Fitting a helical minibinder to a tail assembly chaperone

How can a small protein cover an oily surface while also satisfying the charged and polar groups beside it? That is the problem at this site on a tail assembly chaperone from Micrococcaceae, where helices bearing methionine, phenylalanine and leucine adjoin a loop containing glutamate and lysine.

Target sequence: MARAAAPKPKYLVVENVLKCQTPNGELSLPLTVKFGTVRKLMGGEEKTQFEEFEFFMSKIFSAANNKALDELDTADAAEILTEYSQALAARMSVSMGKSVGSADSSENTEGQ

Starting binder, 81 residues: GREELEEAFRLFKRAFAEFEEREEELDEDDFAELARITFQFLPVFMQAFALQLAGEDEEVIERLIRRLFRFTRRFERRLRQ

A model of the two together, with the target as the first chain:
């Protein structure tokens, strides 16, 4: 039996895709990144930091996704990229220094 | 800051270039571990840049940058052993 419909979350991972609700509609960012793509990102000539980031985005996201991101306010785009990096890290078993679950305060009750 | 994040990425790219030069000499376990470190570097760099773009807390960005340098050192160590 269906229950009361939950509000649509702003960010949701579904089948290796990060679904983002934006002011301009839903954005779907793939979390699957091939090693061949990573080689392209790490190879090549030195660029300025902004150029590196633009190149990076051009290789991991489709042209349509990049256009959609380019049309967002910078604060919204930065939030989405933060959520994307966290979701990508989770797939690659990398801690981002943010606790999603609880790192309970482990009481170091050292019984020594 | 911005210059440290750029340097972190530059250093990893240099190490990656050494990896690509020696790739044929690596056994499968070494190749897999170096690839794994590369995949771990990627999202940490993305997050540091995104926070920097948003003008977020410098302390968080600095911690992420230190992690990027540690990934590079691990990569170099594994590559050179």
């Amino acid at each position: 039996m269906a229950r009361a419909a939950a509000p649509k979350p702003k960010y949701l991972v579904v089948e290796n895709v990060l679904k983002c609700q934006t002011p301009n509609g839903e954005l779907s960012l793939p979390l699957t990144v091939k090693f061949g793509t990573v080689r392209k990102l790490m190879g090549g000539e030195e660029k300025t930091q902004f150029e590196e980031f633009e190149f990076f985005m051009s290789k991991i996201f489709s042209a349509a996704n990049n256009k959609a991101l380019d049309e967002l306010d910078t604060a919204d785009a930065a939030e989405i990229l933060t959520e994307y990096s966290q979701a990508l890290a989770a797939r690659m078993s990398v801690s981002m220094g943010k606790s999603v679950g609880s790192a309970d305060s482990s009481e170091n009750t050292e019984g020594q | 800051g911005r210059e440290e994040l750029e340097e972190a990425f530059r250093l990893f790219k240099r190490a990656f270039a050494e990896f690509e030069e020696r790739e044929e000499e690596l056994d499968e376990d070494d190749f897999a571990e170096l690839a794994r470190i590369t995949f771990q570097f990627l999202p940490v760099f993305m997050q540091a840049f995104a926070l920097q773009l948003a003008g977020e807390d410098e302390e968080v960005i600095e911690r992420l940058i230190r992690r990027l340098f540690r990934f590079t050192r691990r990569f170099e160590r594994r590559l050179r052993q």

Every structure and binding effect described here is computed, not measured. Each design is compared with the reference, the best binder so far, which is initially the starting one. Edits are always in the binder, and residues of the chaperone are labelled as the target's.

What are Val44 to Tyr and Gln52 to Thr, both in helix 2, likely to do to binding?

Result: Likely diminish it. Position 44 has no steady target contact with either side chain. Gln52 hydrogen-bonds to target Gln49, and the shorter threonine does not. That loss may contribute, but the two edits are not separated.

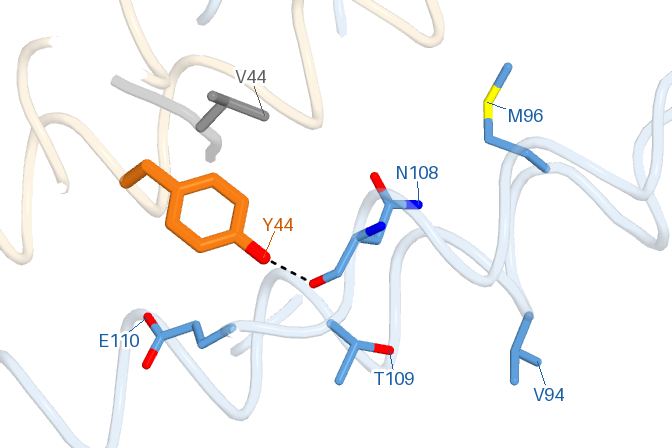
Val44 to Tyr near target Val94, Met96 and Glu110, with the old side chain gray, the new one orange and target residues blue. Dashes in these pictures mark polar contacts in a single prediction; the text follows the consensus of the predictions, so the two can differ.

Are Phe41 to Leu and Leu42 to Phe, in helix 2, good or bad news for binding?

Result: Bad news, as predicted binding suffers. Phe41 rests on target Met42, which leucine only grazes. Position 42 extends from target Phe56 to Val33, Val38, Leu41 and Leu88, but binder Glu6 and Phe9 lose contacts. The added bulk may unsettle helix 1.

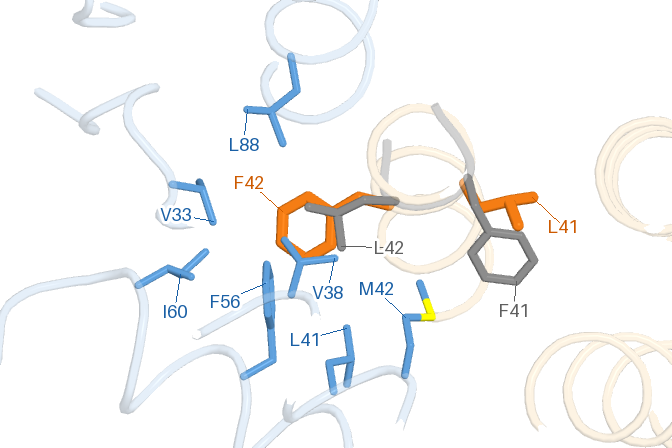
Phe41 to Leu and Leu42 to Phe, with target Val38, Met42 and Phe56.

How do Lys13 to Leu and Phe19 to Arg, in helix 1, alter the interaction?

Result: The predicted interaction is greatly diminished, and the binder cannot be placed reliably. In the reference, Lys13 touches target Met42, hydrogen-bonds to the target Glu45 backbone and forms a salt bridge with target Glu52, while Phe19 meets target Phe35. Leucine cannot make those polar bonds, and arginine brings charge to an aromatic contact, so either could be responsible.

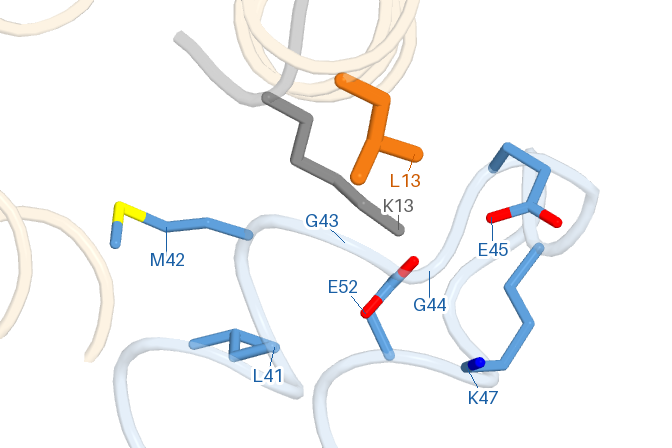
Lys13 to Leu, with target Met42, Glu45 and Glu52.

If a design with Phe16 to Trp and Leu42 to Tyr were built, would it beat the reference?

Result: Probably not; it is predicted to fall far short. In helix 1, Trp16 keeps phenylalanine's contacts with target Phe35, Arg39 and Met42. Position 42 keeps target Phe56 and adds target Leu41, Met42 and Leu88. Yet the binder shifts and its Glu20 loses a salt bridge to target Arg39, which suggests crowding.

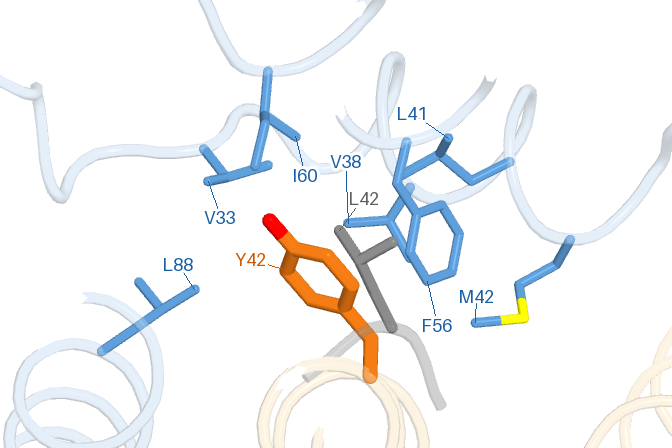
Leu42 to Tyr, with target Leu41, Met42, Phe56 and Leu88.

Do Phe16 to Met and Glu20 to Ser reduce the binder's affinity?

Result: Yes, predicted affinity drops sharply, and no dependable bound arrangement emerges. The edits remove both the ring lying against target Phe35, Arg39 and Met42 and a charge paired with that arginine. Either loss could loosen helix 1.

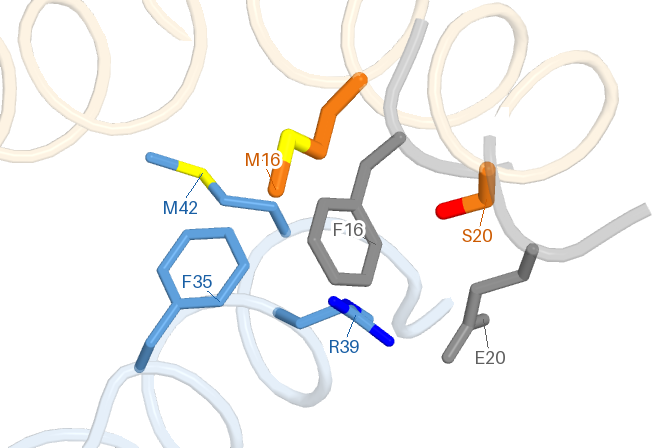
Phe16 to Met and Glu20 to Ser, with target Phe35, Arg39 and Met42.

What is Arg2 to Glu, at the start of helix 1, likely to do to binding?

Result: Likely nothing much, so the reference stays. Both residues hydrogen-bond to target Gln49 through their backbone, which probably explains why reversing the side chain's charge matters so little.

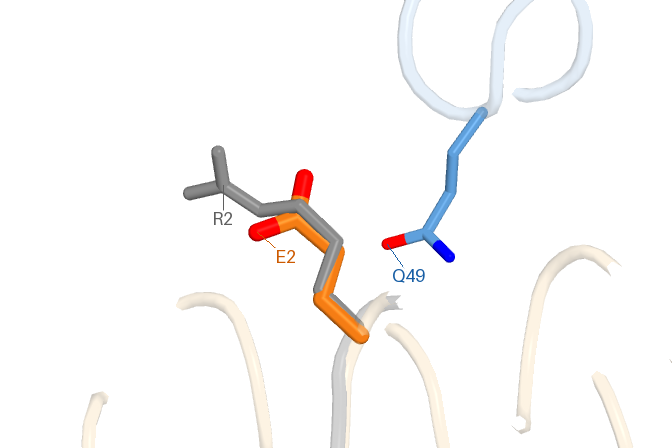
Arg2 to Glu beside target Gln49.

Are Phe39 to Asn and Met46 to Phe, in helix 2, good or bad news for binding?

Result: The prediction is neutral news. Position 39 gives up target Phe35 and Val38, keeping target Met92 and adding Met96. Position 46 keeps target Phe56 and Tyr84 and trades target Ile60 for Phe53, Met57, Leu81 and Ser85. A gain may offset a loss, or both edits may simply be tolerated.

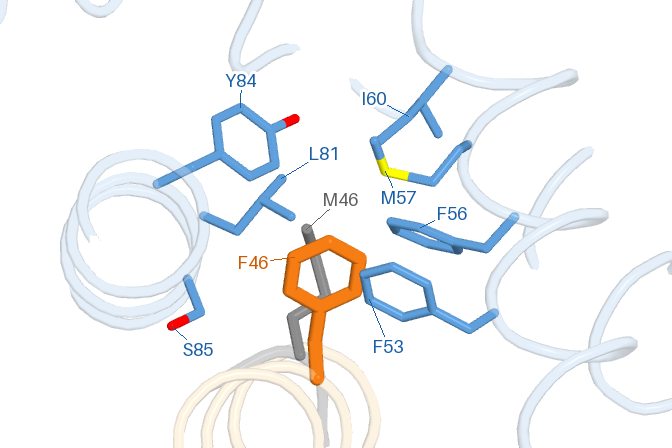
Met46 to Phe, with target Phe53, Phe56, Met57 and Tyr84.

How do Arg2 to Ser and Phe16 to Leu alter the interaction?

Result: The modelled interaction is greatly diminished, leaving the binder's placement uncertain. Since position 2 bonds through its backbone and tolerates glutamate, suspicion falls on losing the Phe16 ring against target Phe35, Arg39 and Met42, although serine is not tested alone.

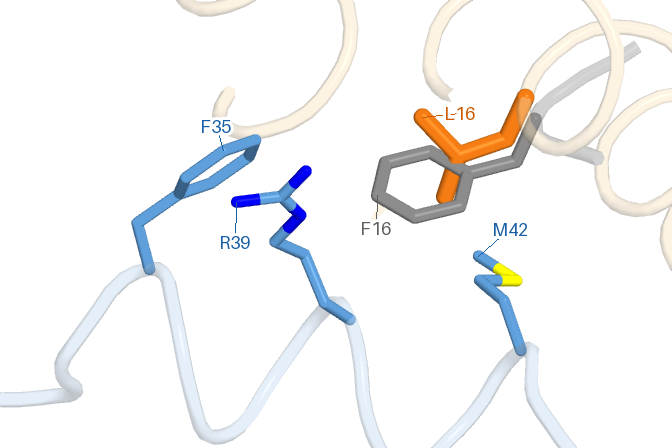
Phe16 to Leu, with target Phe35, Arg39 and Met42.

If a design with Arg10 to Tyr, in helix 1, were built, would it beat the reference?

Result: Probably not; it is expected to fall short. Tyrosine still lies against target Glu46 but cannot replace arginine's salt bridge, and binder Lys13 loses its hydrogen bond to target Glu45. A positive charge seems to suit this acidic loop.

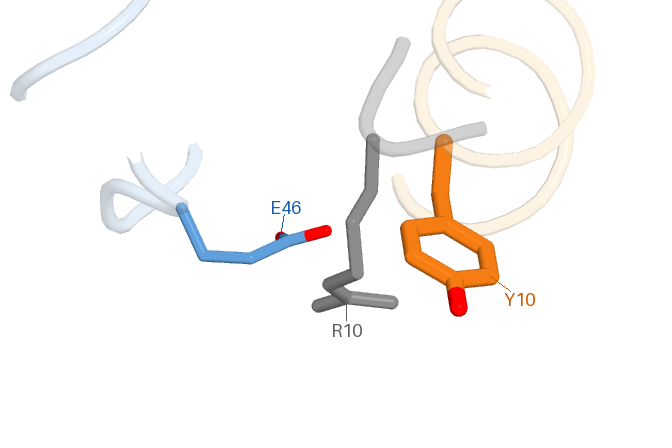
Arg10 to Tyr beside target Glu46.

Do Gln47 to Glu and Phe49 to Asn, in helix 2, reduce the binder's affinity?

Result: No, they raise predicted affinity, and both enter the reference. Position 47 only brushes target Ser85 before and after. Phe49 lies against target Gln49 and Phe53, while asparagine keeps only the latter. Binder Leu42 gains target Val38, and binder Phe45 gains target Glu52. A smaller, polar residue may let the helix settle differently, but neither edit can claim the credit alone.

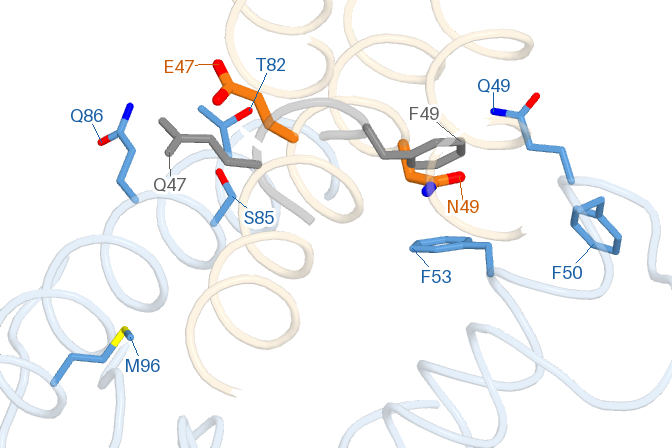
Gln47 to Glu and Phe49 to Asn, with target Gln49, Phe53 and Ser85.

What are Arg36 to Val and Phe39 to Pro, in helix 2, likely to do to binding?

Result: Likely diminish it. Position 36 loses target Met96, and position 39 loses target Phe35 and Val38, keeping only Met92. The binder shifts, drawing its Phe16 away from target Phe35 and Arg39. Proline and valine are both poorer helix formers than the residues they replace, which may contribute.

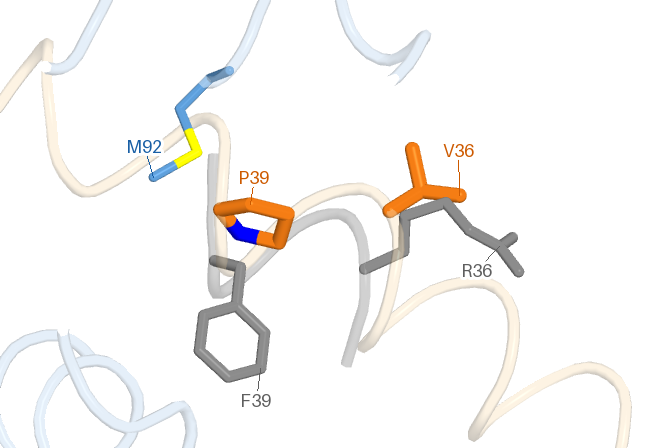
Arg36 to Val and Phe39 to Pro near target Met92, with the old binder laid onto the new pose.

Are Phe39 to Pro and Gln52 to Ala good or bad news for binding?

Result: Neutral news, as predicted binding stays about level. Proline again keeps only target Met92, and alanine drops the hydrogen bond to target Gln49. New contacts from binder Phe41 to target Val38 and Leu41 may compensate. Neither Phe39 nor Gln52 appears indispensable here.

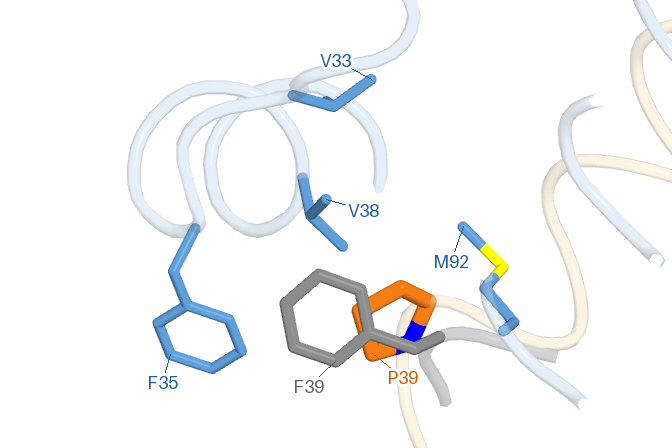
Phe39 to Pro, with target Phe35, Val38 and Met92.

How does Asn49 to Leu alter the interaction?

Result: The predicted interaction is diminished. Leucine keeps target Phe53 and adds target Gln49, but binder Lys13 loses its salt bridge to target Glu52, and binder Leu42 leaves target Val38. This single edit suggests that a small polar residue fits here better than an oily one.

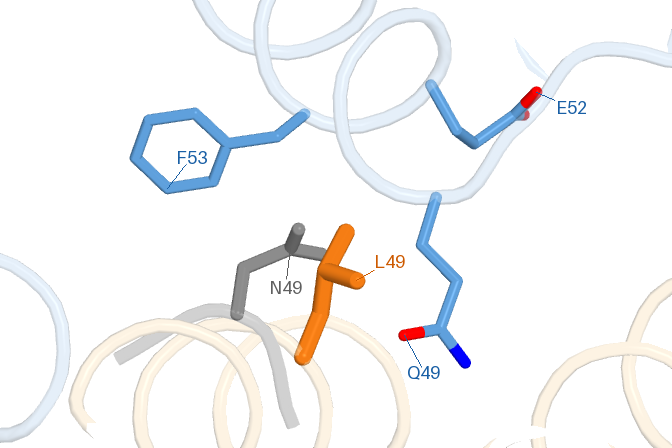
Asn49 to Leu, with target Gln49, Glu52 and Phe53.

If a design with Phe39 to Leu and Pro43 to Ala were built, would it beat the reference?

Result: Most likely yes, by prediction, and both edits are carried forward. Leu39 trades target Phe35 for Val33 while keeping target Val38 and Met92. Ala43 sits against target Leu88 and Ala89, as proline does. Alanine restores a backbone hydrogen-bond donor and may steady helix 2, though leucine's fit could matter as much.

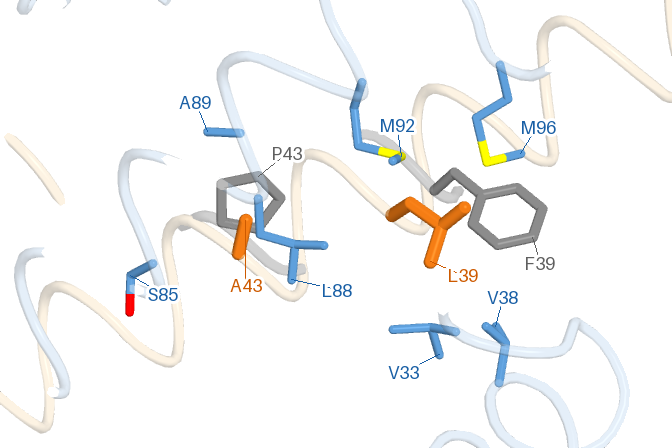
Phe39 to Leu and Pro43 to Ala, with target Val33, Val38, Leu88 and Met92.

Does Phe16 to Tyr reduce the binder's affinity?

Result: Yes, it reduces predicted affinity. Phenylalanine now touches target Phe35, Val38, Arg39 and Met42, whereas tyrosine retains only the methionine. The added hydroxyl probably lacks room or a bonding partner on this largely nonpolar patch.

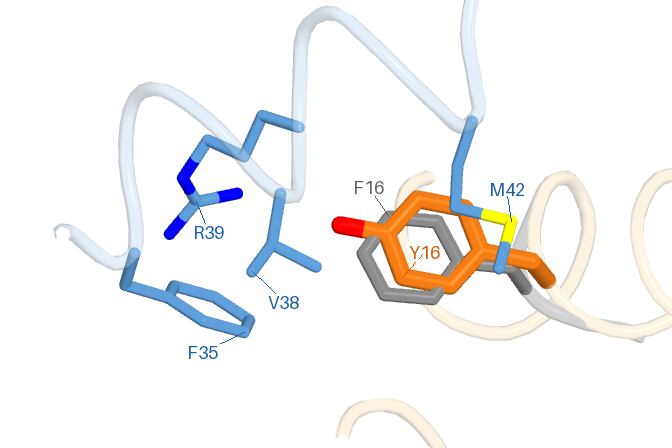
Phe16 to Tyr, with target Phe35, Val38, Arg39 and Met42.

What is Leu5 to Lys, early in helix 1, likely to do to binding?

Result: Likely diminish it. Both side chains rest on target Gln49, and the only loss is between binder Glu6 and target Thr48. The contacts do not clearly explain the decline.

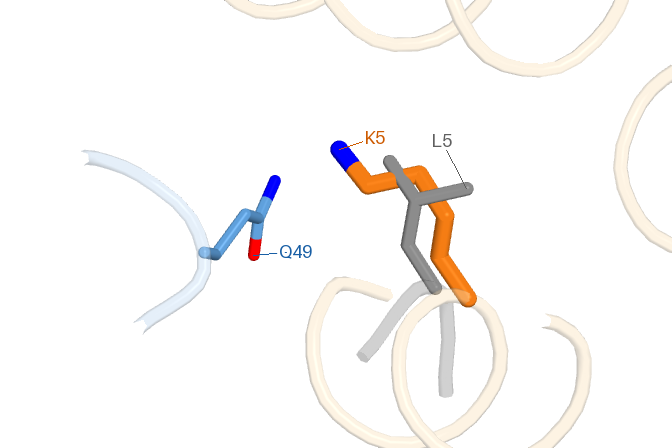
Leu5 to Lys beside target Gln49.

Is Phe12 to Met, in helix 1, good or bad news for binding?

Result: Good news, as predicted binding rises, and the edit joins the reference. Both residues touch target Met42, and binder Glu47 loses a backbone hydrogen bond to target Ser85. A flexible chain may fit more easily than a rigid ring, but the contacts do not account for the gain.

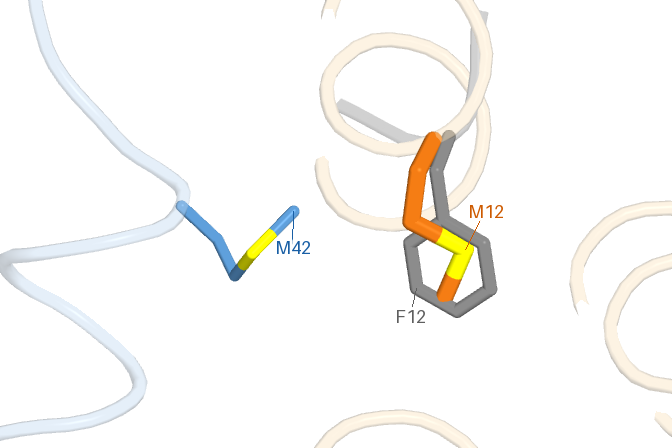
Phe12 to Met beside target Met42.

How do Glu6 to Arg and Phe9 to Met, in helix 1, alter the interaction?

Result: They leave the predicted interaction about the same. Arg6 forms a salt bridge with target Glu46, replacing glutamate's contacts with target Thr48 and Gln49, including a hydrogen bond. Met9 preserves the packing against target Met42 and Glu52. One polar attachment appears to substitute for another.

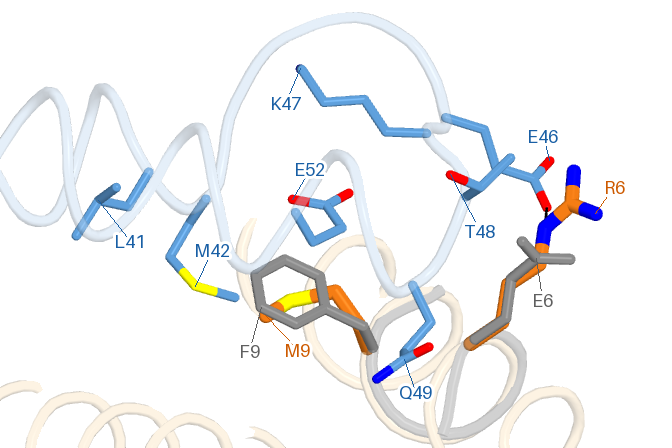
Glu6 to Arg and Phe9 to Met, with target Met42, Glu46, Gln49 and Glu52.

If a design with Arg36 to Lys and Met46 to Glu were built, would it beat the reference?

Result: Probably not; it is predicted to fall far short. Lys36 keeps arginine's contact with target Met92. Position 46 keeps target Phe56 but exchanges target Phe61, Tyr84 and Ser85 for Phe53. The binder shifts, and its Lys13 loses the salt bridge to target Glu52. Burying a charge among aromatic rings is the likelier cause, though it is not isolated.

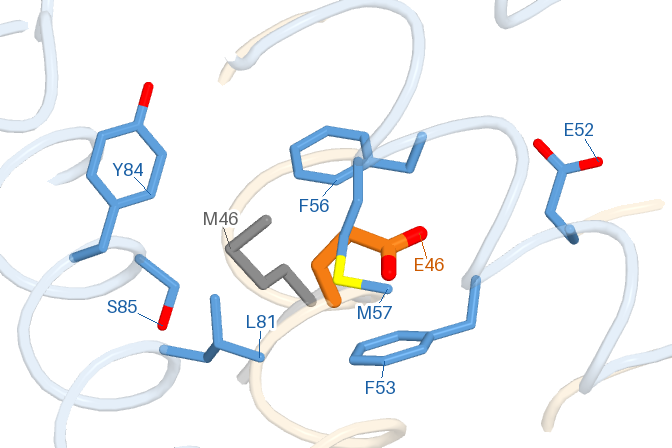
Met46 to Glu, with target Phe53, Phe56, Tyr84 and Ser85.

The best design overall carries Phe12 to Met, Phe39 to Leu, Pro43 to Ala, Gln47 to Glu and Phe49 to Asn. It is predicted to bind far better than the starting binder, with a confidently modelled interface.

Final sequence: GREELEEAFRLMKRAFAEFEEREEELDEDDFAELARITLQFLAVFMEANALQLAGEDEEVIERLIRRLFRFTRRFERRLRQ

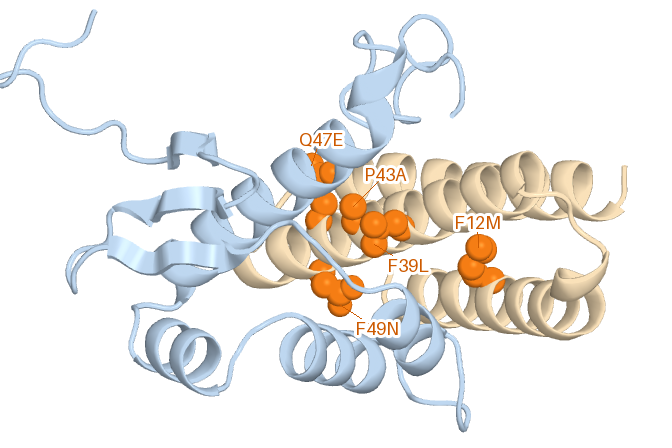
The final complex, with the target pale blue, the binder pale orange and side chains that differ from the start as orange spheres.

The predictions favor a nonpolar core with polar partners at its edges. On binder helix 1, that means Phe16 against target Phe35, Val38, Arg39 and Met42, with Met12 also meeting that methionine. Binder Arg10 and Lys13 supply positive charge near target Glu46 and Glu52, while binder Glu20 and Glu23 pair with target Arg39. On helix 2, the predictions favor Leu39 together with Ala43, nonpolar residues at 42 and 46 over target Phe56, and a small polar Asn49, which in the final model hydrogen-bonds to target Gln49.

The predictions argue against replacing binder Phe16, even with tyrosine, and against lysine at binder position 5, tyrosine at 10 or leucine at 49. Paired edits also suggest avoiding large rings at 42, a charge at 46, and the joint loss of binder Lys13 and Phe19. Extra contacts at one position are a poor guide to predicted binding when they come at the expense of contacts elsewhere.